Our target was NADH-FMN oxidoreductase RutF, a bacterial member of the flavin reductase (DIM6/NTAB) family.

Target sequence: MNPEAKKKALRMITYGLYILTSKSGDRYSAGTVNWLSQSSFEPPLVMVGVKRDSGLHSTISESGVFAVNILASDQKEIASAFFKPTSVENDKINGYRFEQGETGSPLLVDLPAFFECRVVDKVERGDHTIFVGEVINAGVRKEAKPLVMWDTGWFYGG

Starting minibinder: GYEGLTLNEAADIILELMDQAFAAAEELRDSDDGNKEAMAELRDDISDALILLMRYQDAFEAEQPEKFEELDAKMQELLDTAQEYGWSLN

Computed backbone of the complex, before any changes:
Amino acid sequence: MNPEAKKKALRMITYGLYILTSKSGDRYSAGTVNWLSQSSFEPPLVMVGVKRDSGLHSTISESGVFAVNILASDQKEIASAFFKPTSVENDKINGYRFEQGETGSPLLVDLPAFFECRVVDKVERGDHTIFVGEVINAGVRKEAKPLVMWDTGWFYGG
Amino acid sequence: GYEGLTLNEAADIILELMDQAFAAAEELRDSDDGNKEAMAELRDDISDALILLMRYQDAFEAEQPEKFEELDAKMQELLDTAQEYGWSLN
């Protein structure tokens, strides 16, 4: 297989950008992800790829829940802040205010929308686990144009 | 943080952070096992460089567009290299 063609073709996949969060006991985890898609209407399912040796992977695996926080098109700086390891201080995670959702997962209150999931299946076939989550809660705080990874100039894939 | 920088100061800091990130990526390349300390440094340096690049992007594009192209190109090379050695969004 041509490695340049593979890299280029896979990097043509389009993504949003999201802040994925979870909580297990006293441990919070949060990180920026792009490998997310809806995969069913009934039940409402999403799938998200999460690096196996990450804090998010451990926390989601233990808790069986997660939240997806929708970034607006003008919130690219927030996406960058969640490249760092998770740090919680009072009601802020990585410097951004949050509330606990129904799952306990952090909901970032400055972001326009969120949904929360219960893990119902997973695929462990590579360096990322695909978690399949059933949407059990959702909210919209403000109508906003969502952040599209293509518009950032960033990439993750290929 | 990195508040109140001139564009020249911001560019110098961004370049230094990217150089540190490349060094951390090289440690990961040379490691047989995952190097958690090098990975944490790589993630921190990339995040800080991106935050600064974005914070000053409008000013760079208005006042030093050739410098912005240089910084952006180096950031793209860094992200490509980091992914090869296991850096992830999560």

Every structure and binding effect here came from computation, and none was measured.

## Round 1: D72I

We began on the binder's third helix with D72I. The starting design had no reliable placement on the target, so the aspartate's contacts were unknown. Given this mutation, the binder was predicted to bind far better, and it became the working design. I72 packed against target G153, suggesting that this exposed stretch of backbone suited a hydrophobic neighbour better than a charge.

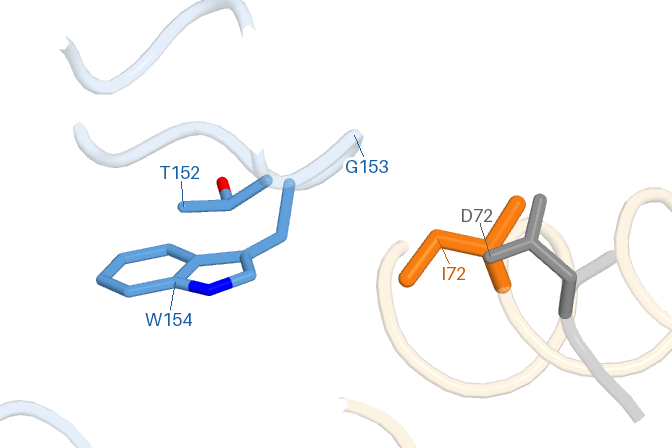
D72I beside target T152, G153 and W154, with the old side chain gray, the new one orange and target residues blue. Throughout, dashed lines are the polar contacts of just the one model drawn; the text follows the consensus of the predictions, so the two can differ.

## Round 2: L50W

On the second helix, L50W replaced a leucine that lay against target S80, F83 and W154. The working design remained the far better predicted binder. The variant could not be placed confidently, perhaps because tryptophan overfilled that space.

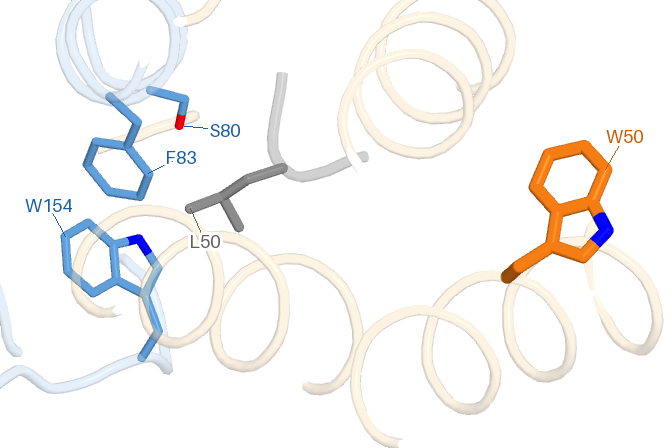
L50W overlaid on the earlier pose, with target S80, F83 and W154.

## Round 3: M54N+L89Y

Next came M54N+L89Y. M54, on the second helix, touched target K76, T152 and W154, while the binder's tail residue L89 nestled among target T32, V33, N34, F83, W154 and Y156. The computed verdict was greatly reduced binding. No dependable complex emerged, and either asparagine's polarity or tyrosine's bulk could have been responsible.

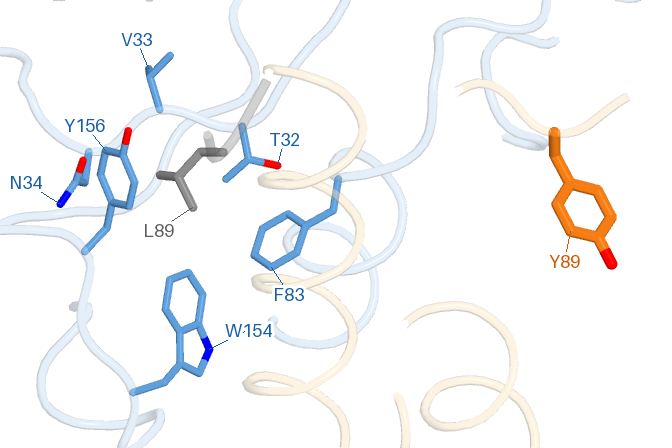
L89Y overlaid on the earlier pose, amid target T32, V33, N34, F83, W154 and Y156.

## Round 4: R43W

R43W changed a second-helix arginine that hydrogen-bonded to the backbone of target F83 and leaned on P85. The variant's modelled engagement faded sharply. Its position became uncertain, plausibly because a rigid ring could not reproduce arginine's long reach to that backbone.

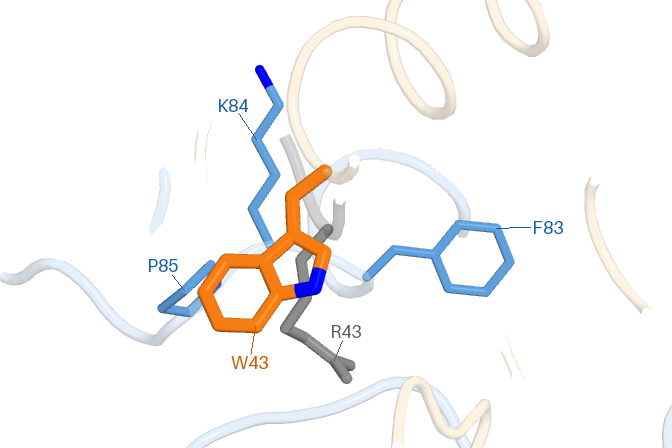
R43W near target F83, K84 and P85.

## Round 5: I72W

Back on the third helix, I72W enlarged the residue resting on target G153. Carrying it, the binder formed a far weaker predicted interaction than the working design. W72 met target W154 instead, and binder Q83 reached Y156, but binder I46, I51 and M54 lost target F83, A81 and T152, respectively. The large ring probably pried the second helix out of position.

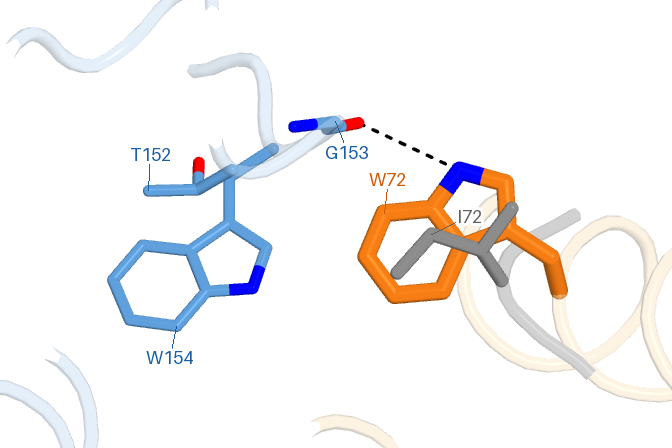
I72W beside target T152, G153 and W154.

## Round 6: D44V+N90G

D44V+N90G altered a second-helix aspartate that grazed target K84 and P85, and the terminal asparagine, which touched target G31 and L56. Given both, the binder was expected to bind far worse. It had no clear placement. Losing a charge near lysine or loosening the tail might each explain that.

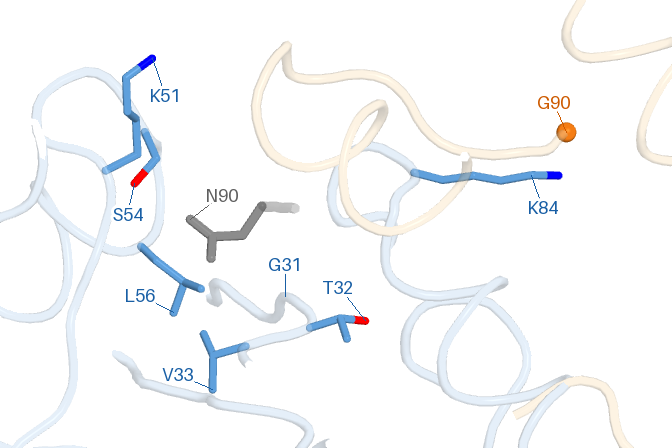
N90G overlaid on the earlier pose, near target residues including G31, K51 and L56.

## Round 7: L50F

L50F put phenylalanine where leucine met target S80, F83 and W154. The working design was again the better predicted binder by far, and the variant's pose was unreliable. With both aromatics faring badly, this site seemed to need leucine's smaller, branched shape.

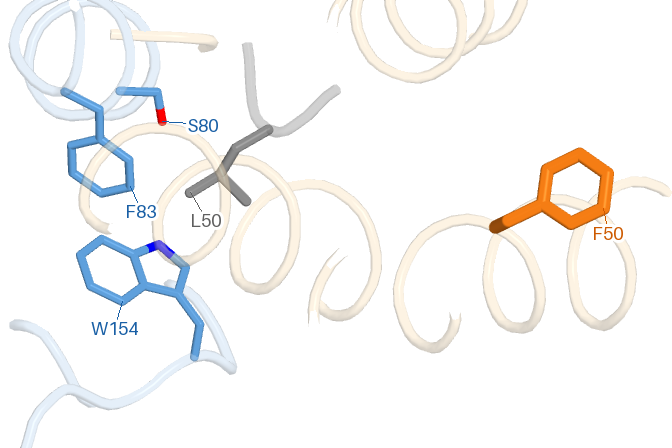
L50F overlaid on the earlier pose, with target S80, F83 and W154.

## Round 8: R55M

R55M removed a second-helix arginine that packed against target E77 and formed a salt bridge with it. The computed verdict was essentially unchanged binding, and the working design kept R55.

M55 only brushed E77. Binder I51 gained packing with target K84, and M54 with S80 and F83. Meanwhile, binder R43 and S47 lost hydrogen bonds to the target backbone, and I46 left F83. The new packing may have offset the losses.

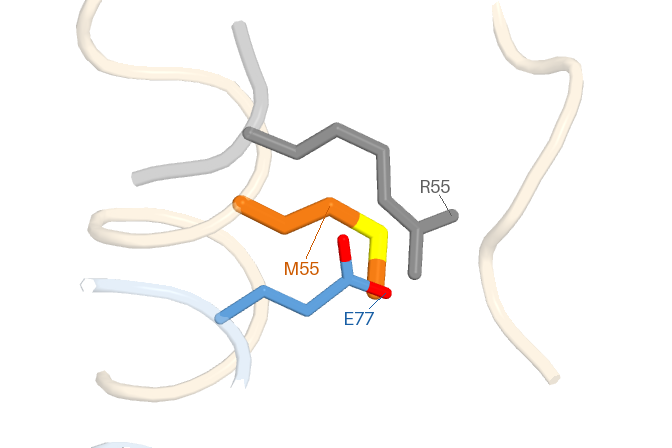
R55M opposite target E77.

## Round 9: F68R

F68R changed a third-helix phenylalanine that only skimmed target T152. Predicted engagement fell steeply, leaving no trustworthy pose. So slight a contact did not explain this; the ring may have supported the binder's own fold.

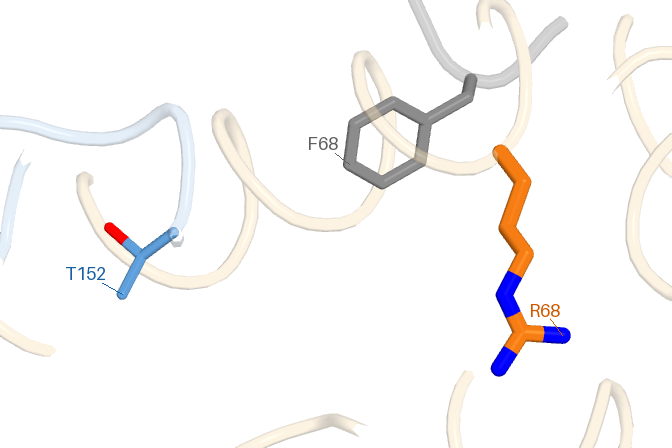
F68R overlaid on the earlier pose, near target T152.

## Round 10: M54F+S88T

M54F+S88T changed the methionine touching target K76, T152 and W154, along with a tail serine lying against target K51. Carrying both, the binder formed a far weaker modelled interaction than the working design. Its placement was uncertain, and this round alone could not separate the two mutations.

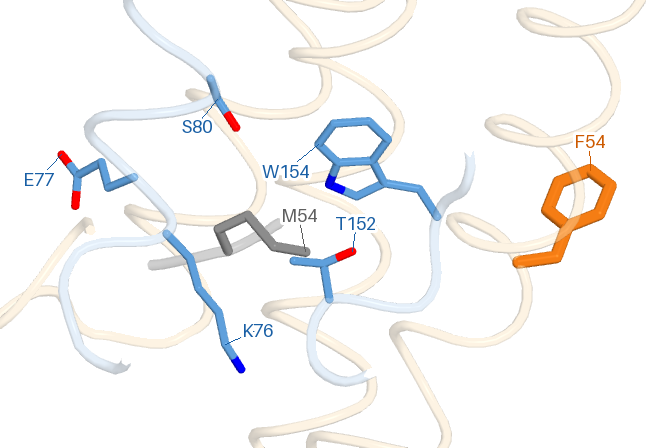
M54F overlaid on the earlier pose, with target K76, E77, S80, T152 and W154.

## Round 11: D48E

D48E lengthened a second-helix acid that formed a salt bridge with target K84. Given glutamate, the binder was predicted to bind about as well, so D48 stayed. The bridge survived, and binder N90 gained a hydrogen bond to target K51's backbone. Flexible K84 apparently accommodated either length.

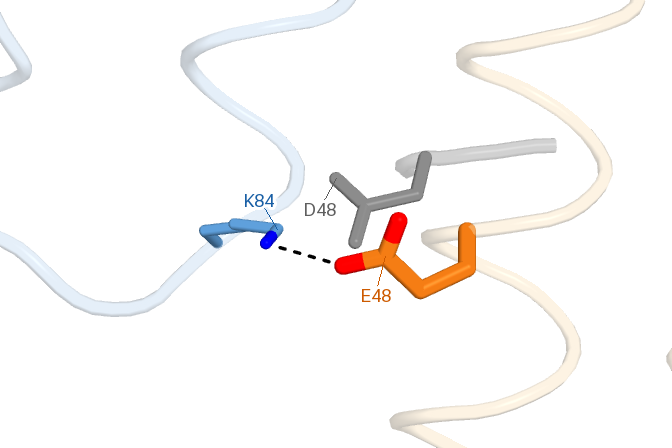
D48E opposite target K84.

## Round 12: D48N

D48N swapped that same partner of target K84 for a neutral amide. The working design stayed far ahead as a predicted binder, and the variant found no convincing pose. Set beside glutamate, this suggested that charge mattered more than size here.

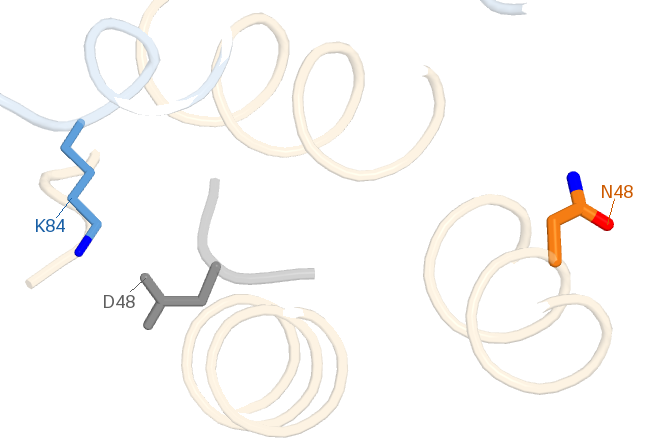
D48N overlaid on the earlier pose, opposite target K84.

## Round 13: R55H+N90Y

R55H+N90Y replaced the arginine paired with target E77 and the asparagine touching target G31 and L56. The predicted verdict was much poorer binding, without a reliable complex. Since position 55 had tolerated methionine, crowding by tyrosine was plausible, although histidine could also have contributed.

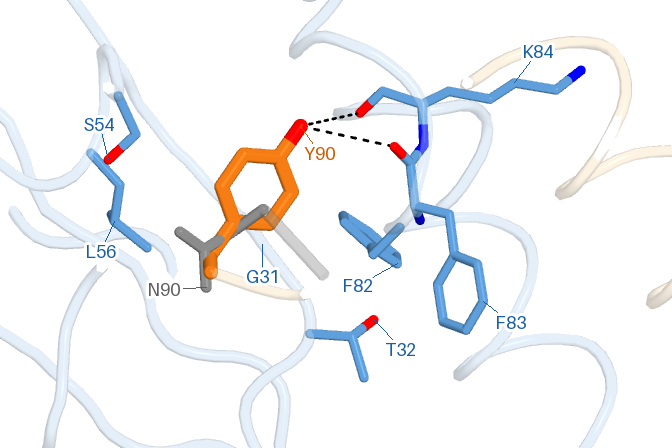
N90Y near target residues including G31, L56 and F83.

## Round 14: L89N

L89N made the tail leucine polar where it met target residues including V33, F83, W154 and Y156. Computed engagement dropped heavily, and no pose was credible. Burying an amide among those largely hydrophobic side chains was probably costly.

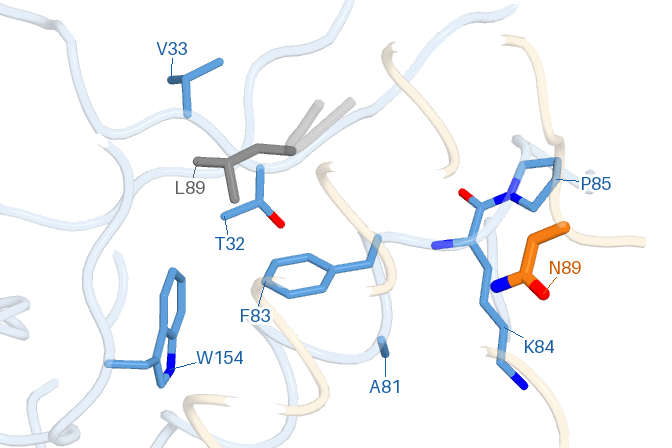
L89N overlaid on the earlier pose, near target residues including V33, F83 and W154.

## Round 15: Q57E

Q57E charged a second-helix glutamine that hydrogen-bonded to target K76 and the backbone of D151. Carrying it, the binder formed a much weaker predicted interaction than the working design, with no secure placement. You might expect lysine to welcome an acid, but glutamate lacks glutamine's hydrogen-bond donor, and D151 may have repelled it.

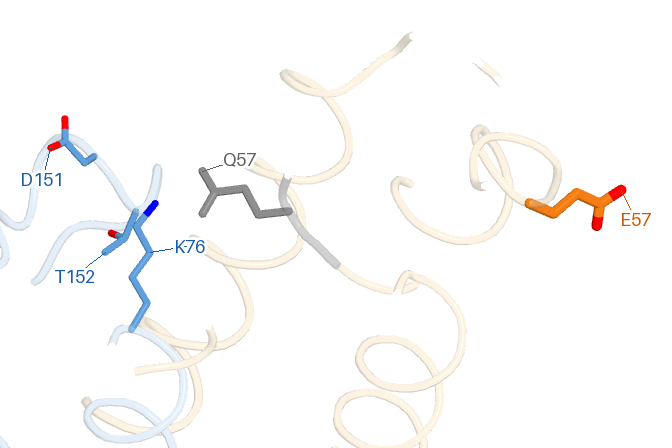
Q57E overlaid on the earlier pose, with target K76, D151 and T152.

## Round 16: M54F

M54F now came alone, replacing the methionine against target K76, T152 and W154. Given this mutation, the binder was predicted to bind better, and it became the working design.

F54 kept the same partners, and binder D44 gained a salt bridge with target K84. Binder L50 lost target W154, Q57 its bond to D151, and D80 its bridge to target K7. The ring probably filled its site more fully. In hindsight, S88T was the likely liability in the earlier pairing.

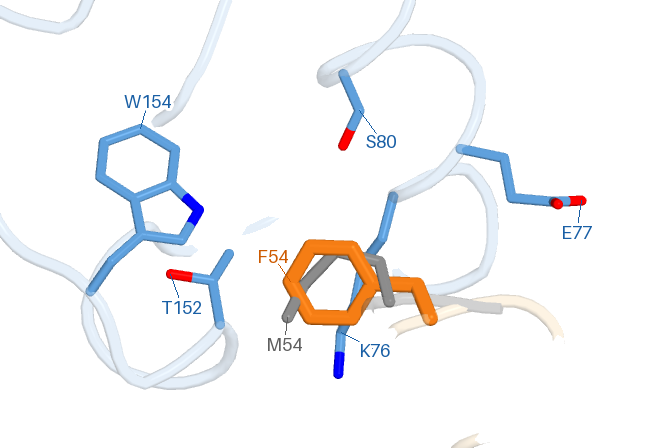
M54F among target K76, E77, S80, T152 and W154.

## Round 17: S47G+I72M

S47G+I72M changed a second-helix serine, which hydrogen-bonded to target S80's backbone and touched K84, and the isoleucine on target G153. The working design was outperformed in the prediction, and both mutations were kept.

G47 only grazed target S80, F83 and K84, while M72 stayed on G153. Binder D48 added packing against K84. In the tail, S88 and the L89 backbone gained hydrogen bonds to target H128 and Y156, respectively, although L89 left V33. A smaller residue and a more flexible one may have let the binder settle, but neither could be credited alone.

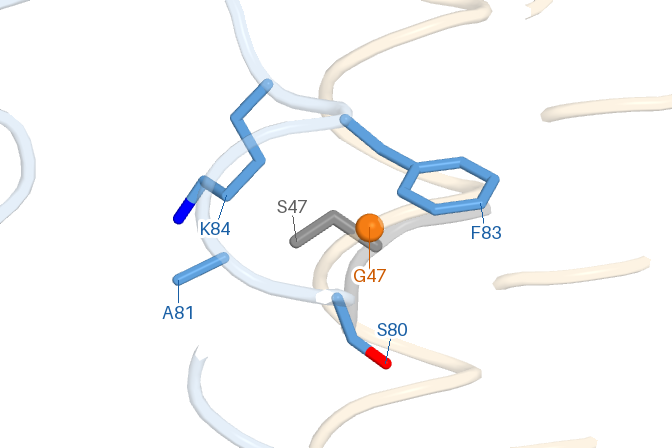
S47G facing target S80, A81, F83 and K84.

## What the predictions favored

The best design overall carried S47G+M54F+D72M relative to the start and was predicted to bind far better, with a confidently modelled interface.

Final sequence: GYEGLTLNEAADIILELMDQAFAAAEELRDSDDGNKEAMAELRDDIGDALILLFRYQDAFEAEQPEKFEELMAKMQELLDTAQEYGWSLN

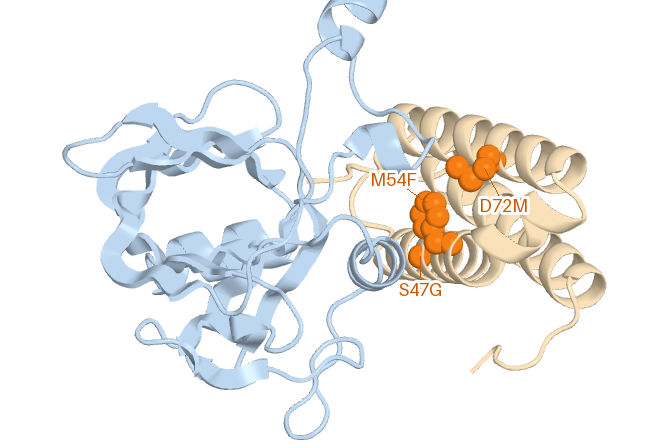
The final complex, with the target pale blue, the binder pale orange and side chains differing from the start as orange spheres.

So what did this target want? The predictions favored carefully sized hydrophobic side chains: binder leucines at 50 and 89 against target F83, phenylalanine at 54 against W154, and isoleucine or methionine at 72 over G153, the methionine tested only with glycine at 47.

Around these, they favored binder R43 bonding to the target backbone, an acid at 48 for target K84, and glutamine at 57 for K76. They also supported keeping binder F68 and the tail's hydrogen-bonding S88, with less direct evidence for N90, while position 55 tolerated methionine. They argued against aromatics at 50, tryptophan at 43 or 72, an acid at 57 or 72, and asparagine at 48 or 89.